# Mutating a nanobody against corrinoid adenosyltransferase

The target is a bacterial corrinoid adenosyltransferase.

Target sequence: MTDRSRIYTKLGDDGSTGLLFGGRTSKGSLVIDVVGSIDETVTALGAARAVCTDSATASIILTLQRDLFVAAADIAANPRARDKLTPRISLVTAEMVADLESTIDRLMSAKPLRPVFIVPGANQASALLDEARSTARRAERRLSAMTADQHPAINPQVRAYLNRVSDLVFVLARHAAGDDEEPASHDVVGP

Starting nanobody, numbered sequentially along the chain: ELQLVESGGGLVQAGGSLTVSCAASGRIDDIFMMGWSRQAPGKERELVAVIFSWGSTAYADTVKGRFTISRDNAKNTLYLQMNSLKPEDTAMYYCAASVGGGAGFDYWGQGTQVTVSG

Here is the predicted structure of the unmutated complex.
């Protein structure tokens, strides 16, 4: 690096700063809201990782945080520059979604979930993972508000990815809590 | 909104098999999990099987190995295959769904009666 403290991108040294965002438009506020919700998810996952004592779980969380940055870049990309996006750096791929699904399958095979609704809060790590799941689900809802008709440039793999993130974080929270979670007031809640 | 309609209940001899079905209609895209709960007269409702949106399943110990939950996404239909039925399995069986992943199911069917005679 011969220049002053420039921020590098994984897209090489083309000097793109802010190029992942379009100009100001009414649709820009929807993009900003989704990206902000993804950022909240990354920080909530960071809080969970900071207290996580299981190194395998912490490693999965760190990978999620990194891949969520890829999702944010993909969503925020200038529609006219999408051919410049790089798989797994600024473009969410089907393989990234498959990696999450594989991780969920592995965790479920190792420790199947119990068929019981629980009250979050068994321990600090599981509580923070459940909070992160709530932020991930908010990001999903905000992305869903950007329909394909309104935002034809939105990569469908991003929606699939966010959906799988909330599923994986649910499983991580249950595994982090162990077997002694407090049940909700049974499944009798209903009409 | 989301509607759930069960069918396939009936009278069956102990040791026999029965499949109950649940047709889902309306807003189905946001379902996080579906499941079967049962309630015998005078007893509390019991969650017996669930299937998550990613396809994984979980079973109560009382039915594990005998019951199988499955979902046909093309027909939007949830199934519970019940084998090696016992008189203790006699109950009203309810289909249920959760869209939010909160502390319980958000939507319930009307139920279908399963009666196992000794």
């Amino acid at each position: 690096m011969t220049d002053r403290s420039r921020i590098y991108t994984k897209l090489g040294d083309d000097g793109s700063t802010g190029l992942l965002f379009g100009g100001r438009t009414s649709k820009g506020s929807l993009v900003i809201d989704v990206v902000g919700s993804i950022d909240e998810t990354v920080t909530a996952l960071g809080a969970a990782r900071a207290v996580c004592t299981d190194s395998a779980t912490a490693s999965i969380i760190l990978t999620l945080q990194r891949d969520l940055f890829v999702a944010a870049a993909d969503i925020a990309a200038n529609p006219r520059a999408r051919d410049k996006l790089t798989p797994r750096i600024s473009l969410v791929t089907a393989e990234m979604v498959a990696d999450l699904e594989s991780t969920i399958d592995r965790l479920m095979s190792a420790k199947p979930l119990r068929p019981v609704f629980i009250v979050p809060g068994a321990n600090q790590a599981s509580a923070l993972l459940d909070e992160a799941r709530s932020t991930a689900r908010r990001a999903e809802r905000r992305l869903s508000a950007m329909t394909a008709d309104q935002h034809p440039a939105i990569n469908p793999q991003v929606r699939a990815y966010l959906n799988r993130v909330s599923d994986l974080v649910f499983v991580l929270a249950r595994h982090a809590a162990g077997d002694d979670e407090e049940p909700a007031s049974h499944d009798v809640v209903g009409p | 909104e989301l509607q759930l309609v069960e069918s396939g209940g009936g009278l069956v001899q102990a040791g026999g098999s029965l499949t109950v079905s649940c047709a889902a209609s309306g807003r189905i895209d946001d379902i996080f999990m579906m499941g079967w709960s049962r309630q015998a007269p005078g007893k509390e409702r019991e969650l017996v099987a669930v299937i998550f949106s990613w396809g994984s399943t979980a079973y109560a110990d009382t039915v594990k190995g005998r019951f199988t939950i499955s979902r046909d996404n093309a027909k939007n239909t949830l199934y519970l295959q019940m084998n090696s039925l016992k008189p203790e399995d006699t109950a009203m069986y309810y289909c249920a769904a959760s869209v939010g992943g909160g502390a319980g199911f958000d939507y319930w069917g009307q139920g279908t009666q399963v009666t196992v005679s000794g």

Every structure and binding effect described here is a computed prediction, and none has been measured.

## 1. Gly104→Asp

Problem: The starting nanobody is the first baseline. Its Gly104, in CDR3, only grazes target Phe117. What does Gly104→Asp do?

Solution: The mutation is predicted to weaken binding greatly, so the baseline stays. The mutant has no reliable modelled position on the target. This site may lack room for a side chain, or the loop may need a backbone shape that glycine adopts most easily.

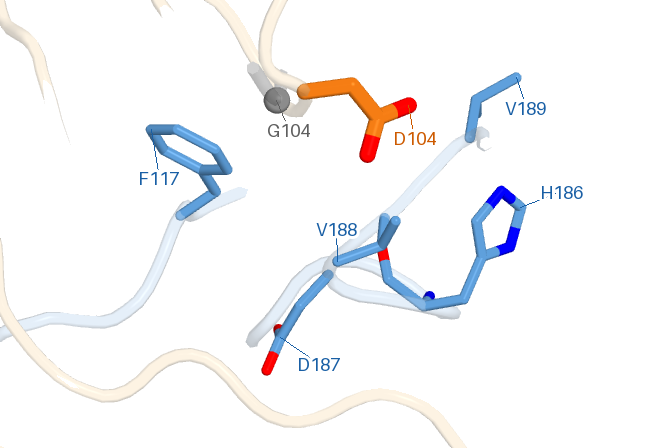
Gly104→Asp near target Phe117, His186 and Asp187, with the old residue in gray, the new side chain in orange and target residues in blue. Here and below, any dashes link polar atoms that lie close in one sampled model; some don't hold up in repeat predictions, and the text doesn't count them.

## 2. Trp54→Tyr

Problem: Binder Trp54, in CDR2, rests against target Ile104, Asp167, Phe170 and Val171. How does Trp54→Tyr fare?

Solution: By the model, this mutant is far less likely to bind, and it is discarded. No dependable arrangement of the complex emerges. Tyrosine's smaller ring and polar hydroxyl are probably a poor replacement for the broad indole on this mostly nonpolar helical patch.

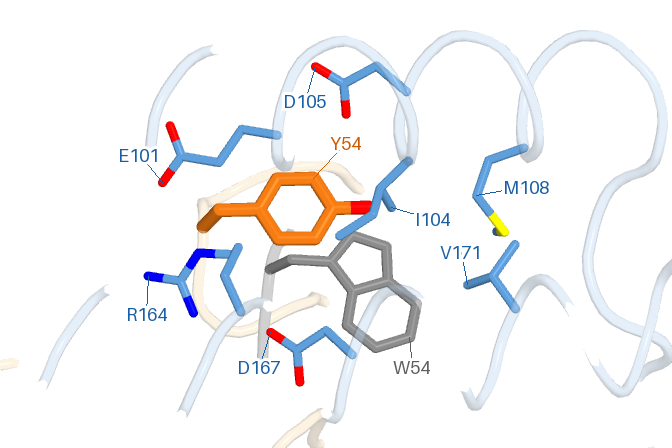
Trp54→Tyr among target Ile104, Met108, Asp167 and Val171.

## 3. Val50→Ala

Problem: Binder Val50, in CDR2, touches Pro115 in a target loop. What follows from Val50→Ala?

Solution: Predicted binding is essentially unchanged, and the baseline keeps valine. Ala50 makes no lasting contact with the target, which suggests that valine's contact with Pro115 contributes little.

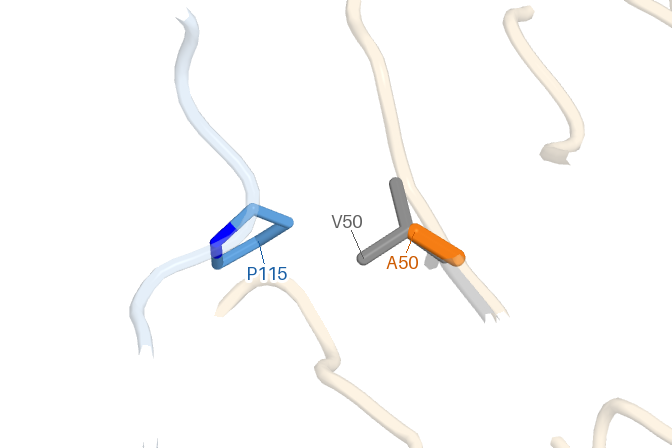
Val50→Ala beside target Pro115.

## 4. Ala103→Phe

Problem: In CDR3, binder Ala103 brushes target Phe117 and Ala184. What is the effect of Ala103→Phe?

Solution: The model finds the mutant about as likely to bind as the baseline, which stays. The new ring lies against target Ile118 and Pro120. These nonpolar contacts look suitable, so they do not explain the lack of benefit.

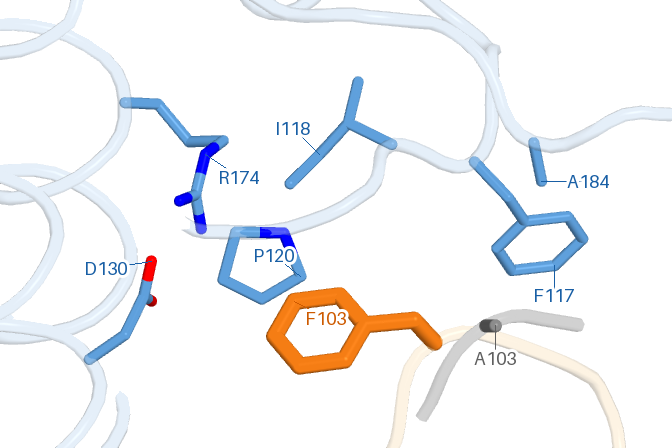
Ala103→Phe with target Phe117, Ile118, Pro120 and Ala184.

## 5. Phe32→Gln

Problem: Binder Phe32, in CDR1, sits against Arg133 and Phe170 on the target's helices. What happens with Phe32→Gln?

Solution: A large loss of binding is predicted, and the mutation is dropped. The model cannot place the mutant with confidence. A flexible, polar amide probably cannot replace a flat, nonpolar ring against the target's arginine and phenylalanine.

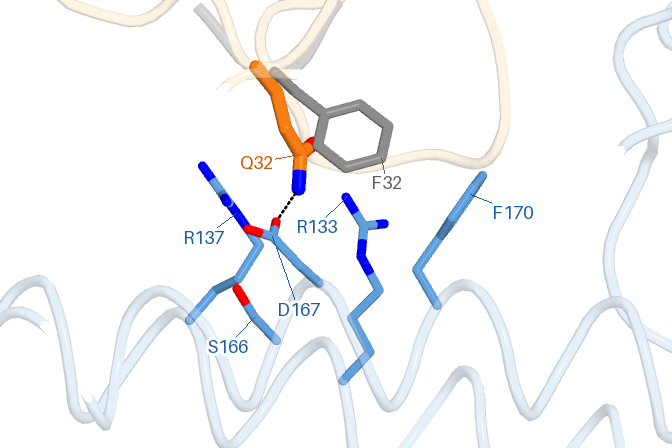
Phe32→Gln near target Arg133, Arg137 and Phe170.

## 6. Asp30→Ser

Problem: Binder Asp30, in CDR1, has no persistent contact with the target. Does Asp30→Ser make a difference?

Solution: It is predicted to strengthen binding, and this mutant becomes the baseline. Ser30 has no persistent contact either, so contacts do not account for the gain. An indirect effect on loop shape or overall charge is possible.

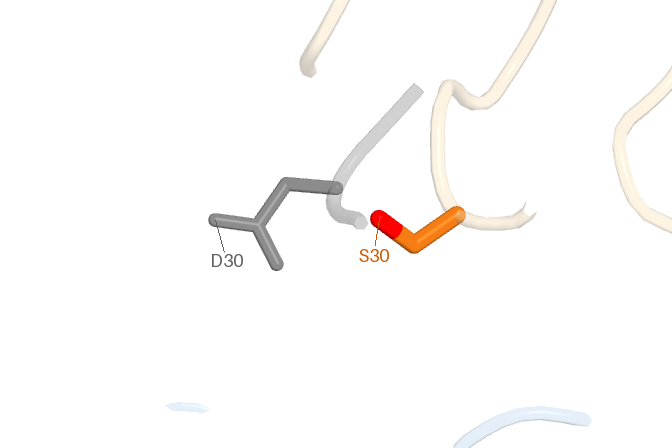
Asp30→Ser, with no target residue near enough to be drawn.

## 7. Gly102→Val

Problem: Binder Gly102, in CDR3, makes only glancing contact with target Phe117. How does Gly102→Val compare with the Ser30 baseline?

Solution: The mutant is more likely to bind, by the model, and Val102 is carried forward. Its backbone hydrogen-bonds to the backbone of target Ile118, and it nestles against Ile118, Pro120 and Phe170. Backbone pairing and nonpolar burial plausibly outweigh the contacts lost elsewhere, those of binder Ser98 with target Phe117 and binder Trp108 with target Val188.

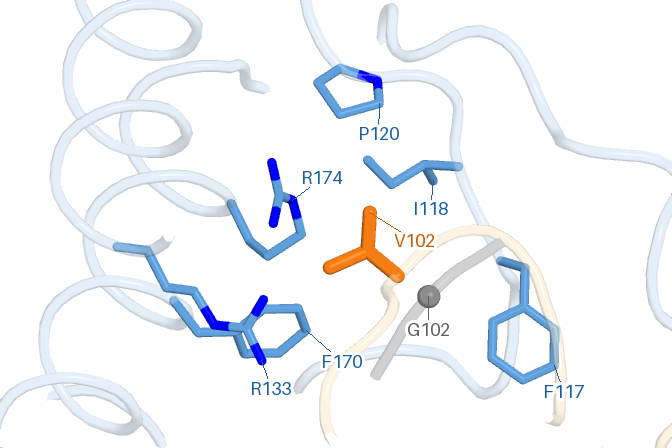
Gly102→Val among target Phe117, Ile118, Pro120 and Phe170.

## 8. Phe32→Tyr

Problem: The ring of binder Phe32, in CDR1, meets target Arg133 and Phe170. What comes of adding a hydroxyl through Phe32→Tyr?

Solution: This mutation is predicted to weaken binding sharply, so phenylalanine stays. No trustworthy bound structure is obtained. Since glutamine fares similarly, the site seems to need a wholly nonpolar ring, perhaps because a hydroxyl finds neither room nor a hydrogen-bond partner.

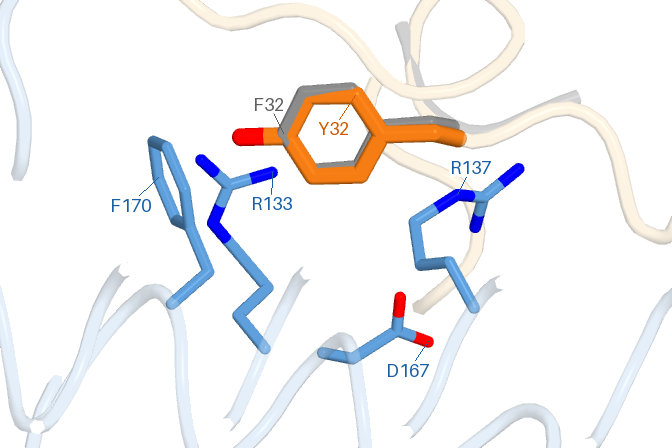
Phe32→Tyr near target Arg133, Asp167 and Phe170.

## 9. Ala58→Glu

Problem: Binder Ala58, in CDR2, lies against target loop residues Arg114 and Pro115. What does Ala58→Glu do?

Solution: By the model, binding becomes far less likely, and the baseline is retained. The nanobody shifts on the target, and Glu58 touches target Ser109 without forming a salt bridge to Arg114. Binder Val50 loses target Pro115, and binder Val102 no longer packs against target Ile118. A long, charged side chain apparently does not fit where alanine sits, and the disturbance reaches CDR3.

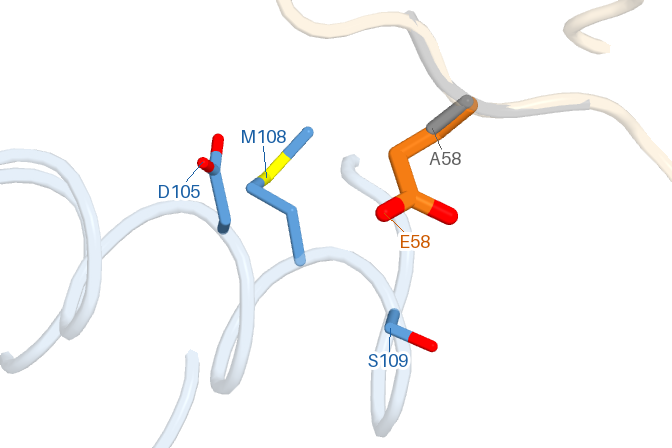
Ala58→Glu, with the old binder overlaid on the new pose, near target Asp105, Met108 and Ser109.

## 10. Ser53→Asp

Problem: Binder Ser53, in CDR2, hydrogen-bonds to Arg164 and Asp167 on a target helix. How does Ser53→Asp fare?

Solution: Predicted binding holds about level, and the mutation is not adopted. Asp53 gains a hydrogen bond to target Asn163 and a salt bridge with Arg164, but it also lies near the negative Asp167. Attraction and repulsion may roughly cancel.

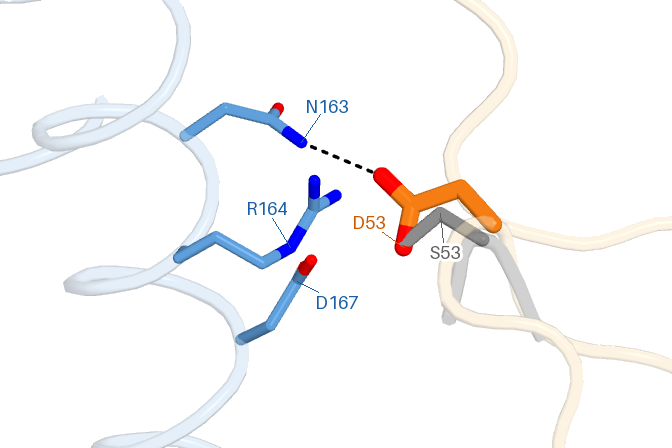
Ser53→Asp beside target Asn163, Arg164 and Asp167.

## 11. Val50→Tyr

Problem: Binder Val50, in CDR2, rests on target Pro115. What is the result of Val50→Tyr?

Solution: The mutation is predicted to weaken binding, so valine remains. Tyr50 still touches target Pro115 and adds a hydrogen bond to the backbone of Arg114, so the contacts alone do not explain the loss. Given that alanine is tolerated, the ring's bulk may be awkward beside this target loop.

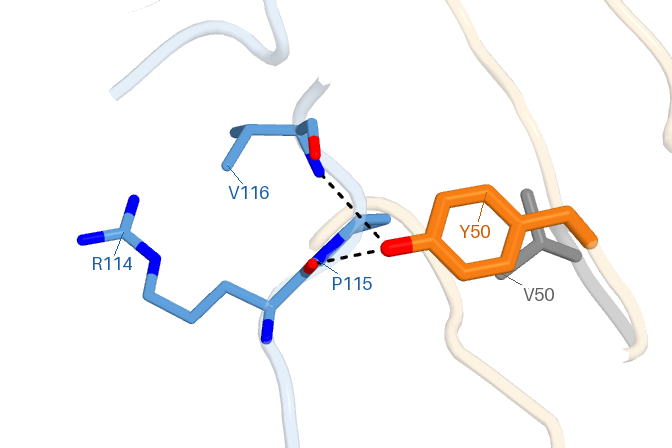
Val50→Tyr alongside target Arg114, Pro115 and Val116.

## 12. Ser53→Asn

Problem: In CDR2, binder Ser53 forms hydrogen bonds with target Arg164 and Asp167. What does the neutral amide of Ser53→Asn bring?

Solution: No appreciable change in binding is predicted, and the baseline stands. Asn53 hydrogen-bonds to target Asn163 and Asp167, probably trading one set of polar contacts for another of similar worth.

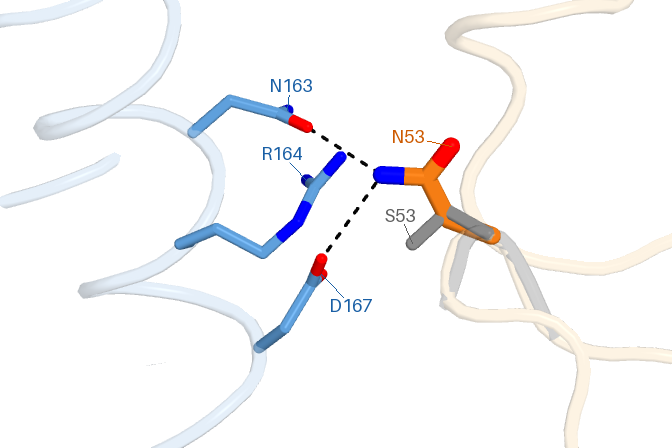
Ser53→Asn beside target Asn163, Arg164 and Asp167.

## 13. Gly104→Ile

Problem: Binder Gly104, in CDR3, lightly touches target Phe117. What happens when Gly104→Ile puts a nonpolar side chain there?

Solution: The model makes this mutant much less likely to bind, and it is set aside. Its placement on the target is uncertain. With isoleucine faring like aspartate, charge alone is an unlikely cause, and crowding or lost backbone freedom fits both.

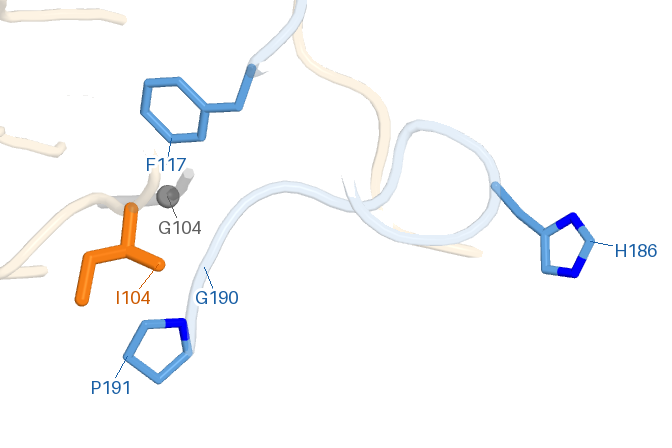
Gly104→Ile near target Phe117, His186, Gly190 and Pro191.

## 14. Gly104→Leu

Problem: Leucine branches farther from the backbone than isoleucine does. How does Gly104→Leu fare at the same CDR3 site, where binder glycine skims target Phe117?

Solution: Binding is again predicted to weaken greatly, and glycine is kept. The model settles on no convincing complex. Charged and nonpolar replacements behave alike whatever their branching, which points to a need for glycine's small size or flexibility.

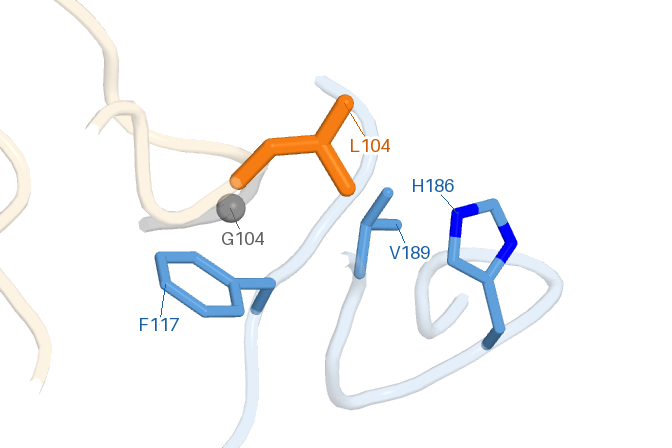
Gly104→Leu near target Phe117, His186 and Val189.

## 15. Met33→Trp

Problem: Binder Met33, in CDR1, leans on target Phe117. What follows from Met33→Trp?

Solution: The mutant is less likely to bind, by the model, and is not kept. Trp33 retains target Phe117 and also reaches Phe170, so the loss is not evident from its contacts. The large, rigid indole may crowd neighbouring binder loops.

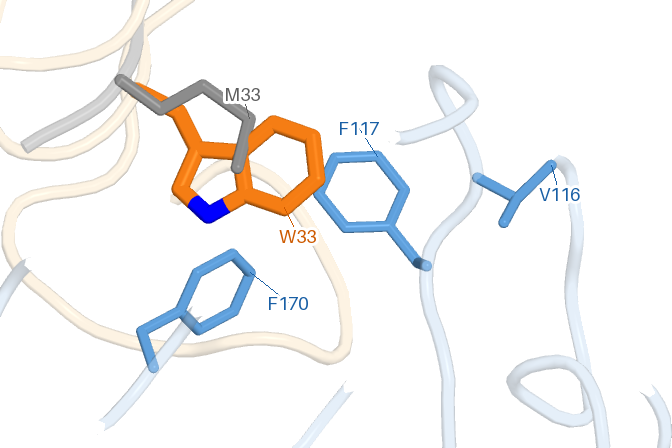
Met33→Trp with target Val116, Phe117 and Phe170.

## 16. Ser53→Arg

Problem: Binder Ser53, in CDR2, has target Arg164 and Asp167 as hydrogen-bond partners. What does Ser53→Arg do?

Solution: The mutation is predicted to strengthen binding and joins the baseline. Arg53 forms salt bridges with target Glu140 and Asp167, hydrogen-bonds to Ser166 and the backbone of Asn163, and lies along Asn163 and Asp167. Elsewhere, binder Arg45 gains a salt bridge with target Asp187, and binder Ser56 regains contact with target Met108.

Arginine's length probably matters, since it reaches target Glu140, which serine, aspartate and asparagine do not. The resulting network appears to outweigh repulsion from nearby target Arg137 and Arg164.

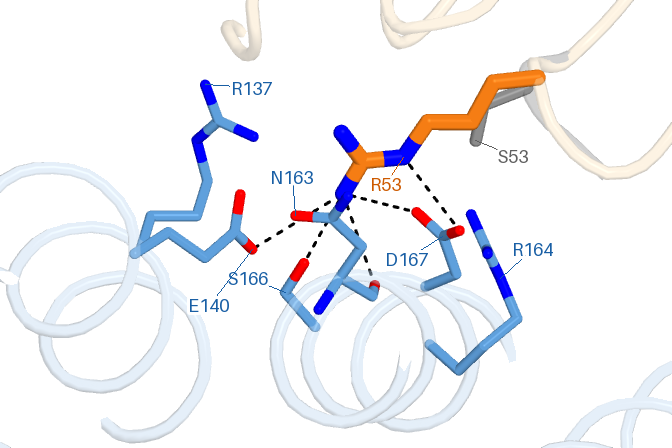
Ser53→Arg among target Arg137, Glu140, Asn163, Arg164, Ser166 and Asp167.

## 17. Gly101→Val

Problem: Binder Gly101, in CDR3, is in marginal contact with target Phe117. How does Gly101→Val compare with the Arg53 baseline?

Solution: Weaker binding is predicted, so glycine stays. Val101 still only grazes target Phe117. Binder Phe32 loses target Arg133, while binder Arg45 gives up its packing and salt bridge with target Asp187 and touches Gly190 instead. Valine may reshape the loop enough to disturb other contacts while adding little itself.

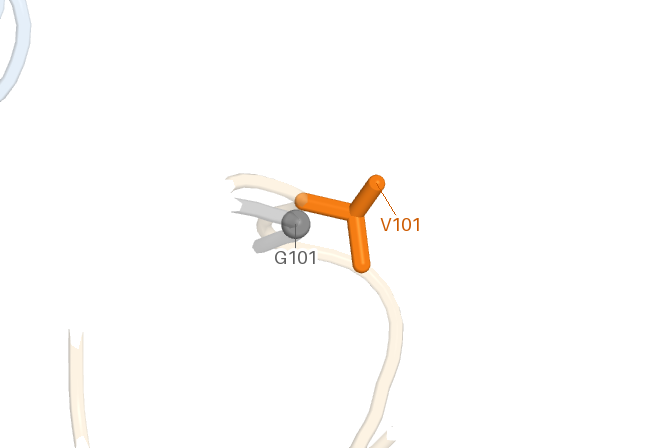
Gly101→Val, with no target residue close enough to appear.

## 18. Met33→Leu

Problem: Binder Met33, in CDR1, contacts target Phe117. What is the effect of Met33→Leu?

Solution: By the model, the mutant is about equally likely to bind, and methionine is retained. Leu33 keeps the contact with target Phe117, suggesting that a nonpolar side chain of similar size suffices. The salt bridge from binder Arg45 to target Asp187 disappears, so it may contribute little.

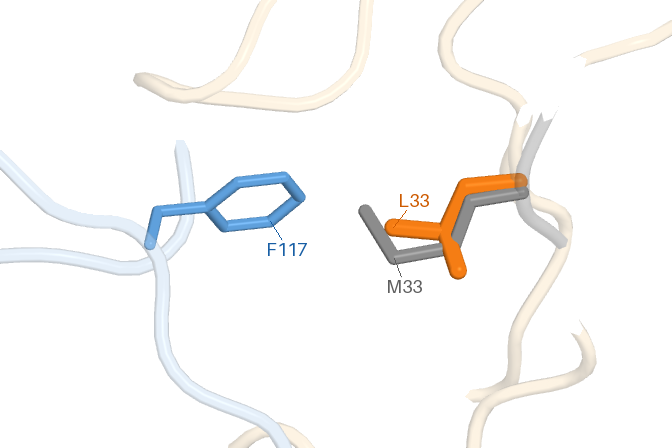
Met33→Leu beside target Phe117.

## The final design and what the target wants

The best design carries Asp30→Ser, Gly102→Val and Ser53→Arg. By the model, it is far more likely to bind than the starting nanobody, and its interface is predicted with confidence.

Final sequence: ELQLVESGGGLVQAGGSLTVSCAASGRIDSIFMMGWSRQAPGKERELVAVIFRWGSTAYADTVKGRFTISRDNAKNTLYLQMNSLKPEDTAMYYCAASVGGVAGFDYWGQGTQVTVSG

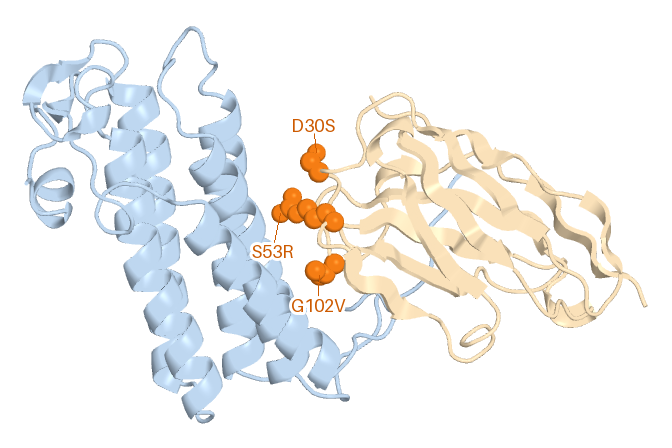
The whole final complex, with the target in pale blue, the binder in pale orange and the side chains that differ from the start as orange spheres.

The predictions favor a nonpolar core around target Phe170, built from binder Phe32, Trp54 and Val102, with Val102 also pairing with the backbone of target Ile118. Binder Phe52 joins this core, and binder Leu47 and Phe105 touch target Phe117, though these positions are not varied. Beside the core, the model prefers a long, positive arginine at binder position 53, reaching target Glu140 and Asp167. It also prefers serine to aspartate at binder position 30, for no reason visible in the contacts.

Along the target loop from Arg114 to Phe117, the predictions favor modest nonpolar side chains on the binder: methionine or leucine at 33, valine or alanine at 50, and alanine at 58. They argue against bulky aromatics at 33 and 50, glutamate at 58, polar groups at 32 and tyrosine at 54. In CDR3, they favor keeping glycine at 101 and especially at 104.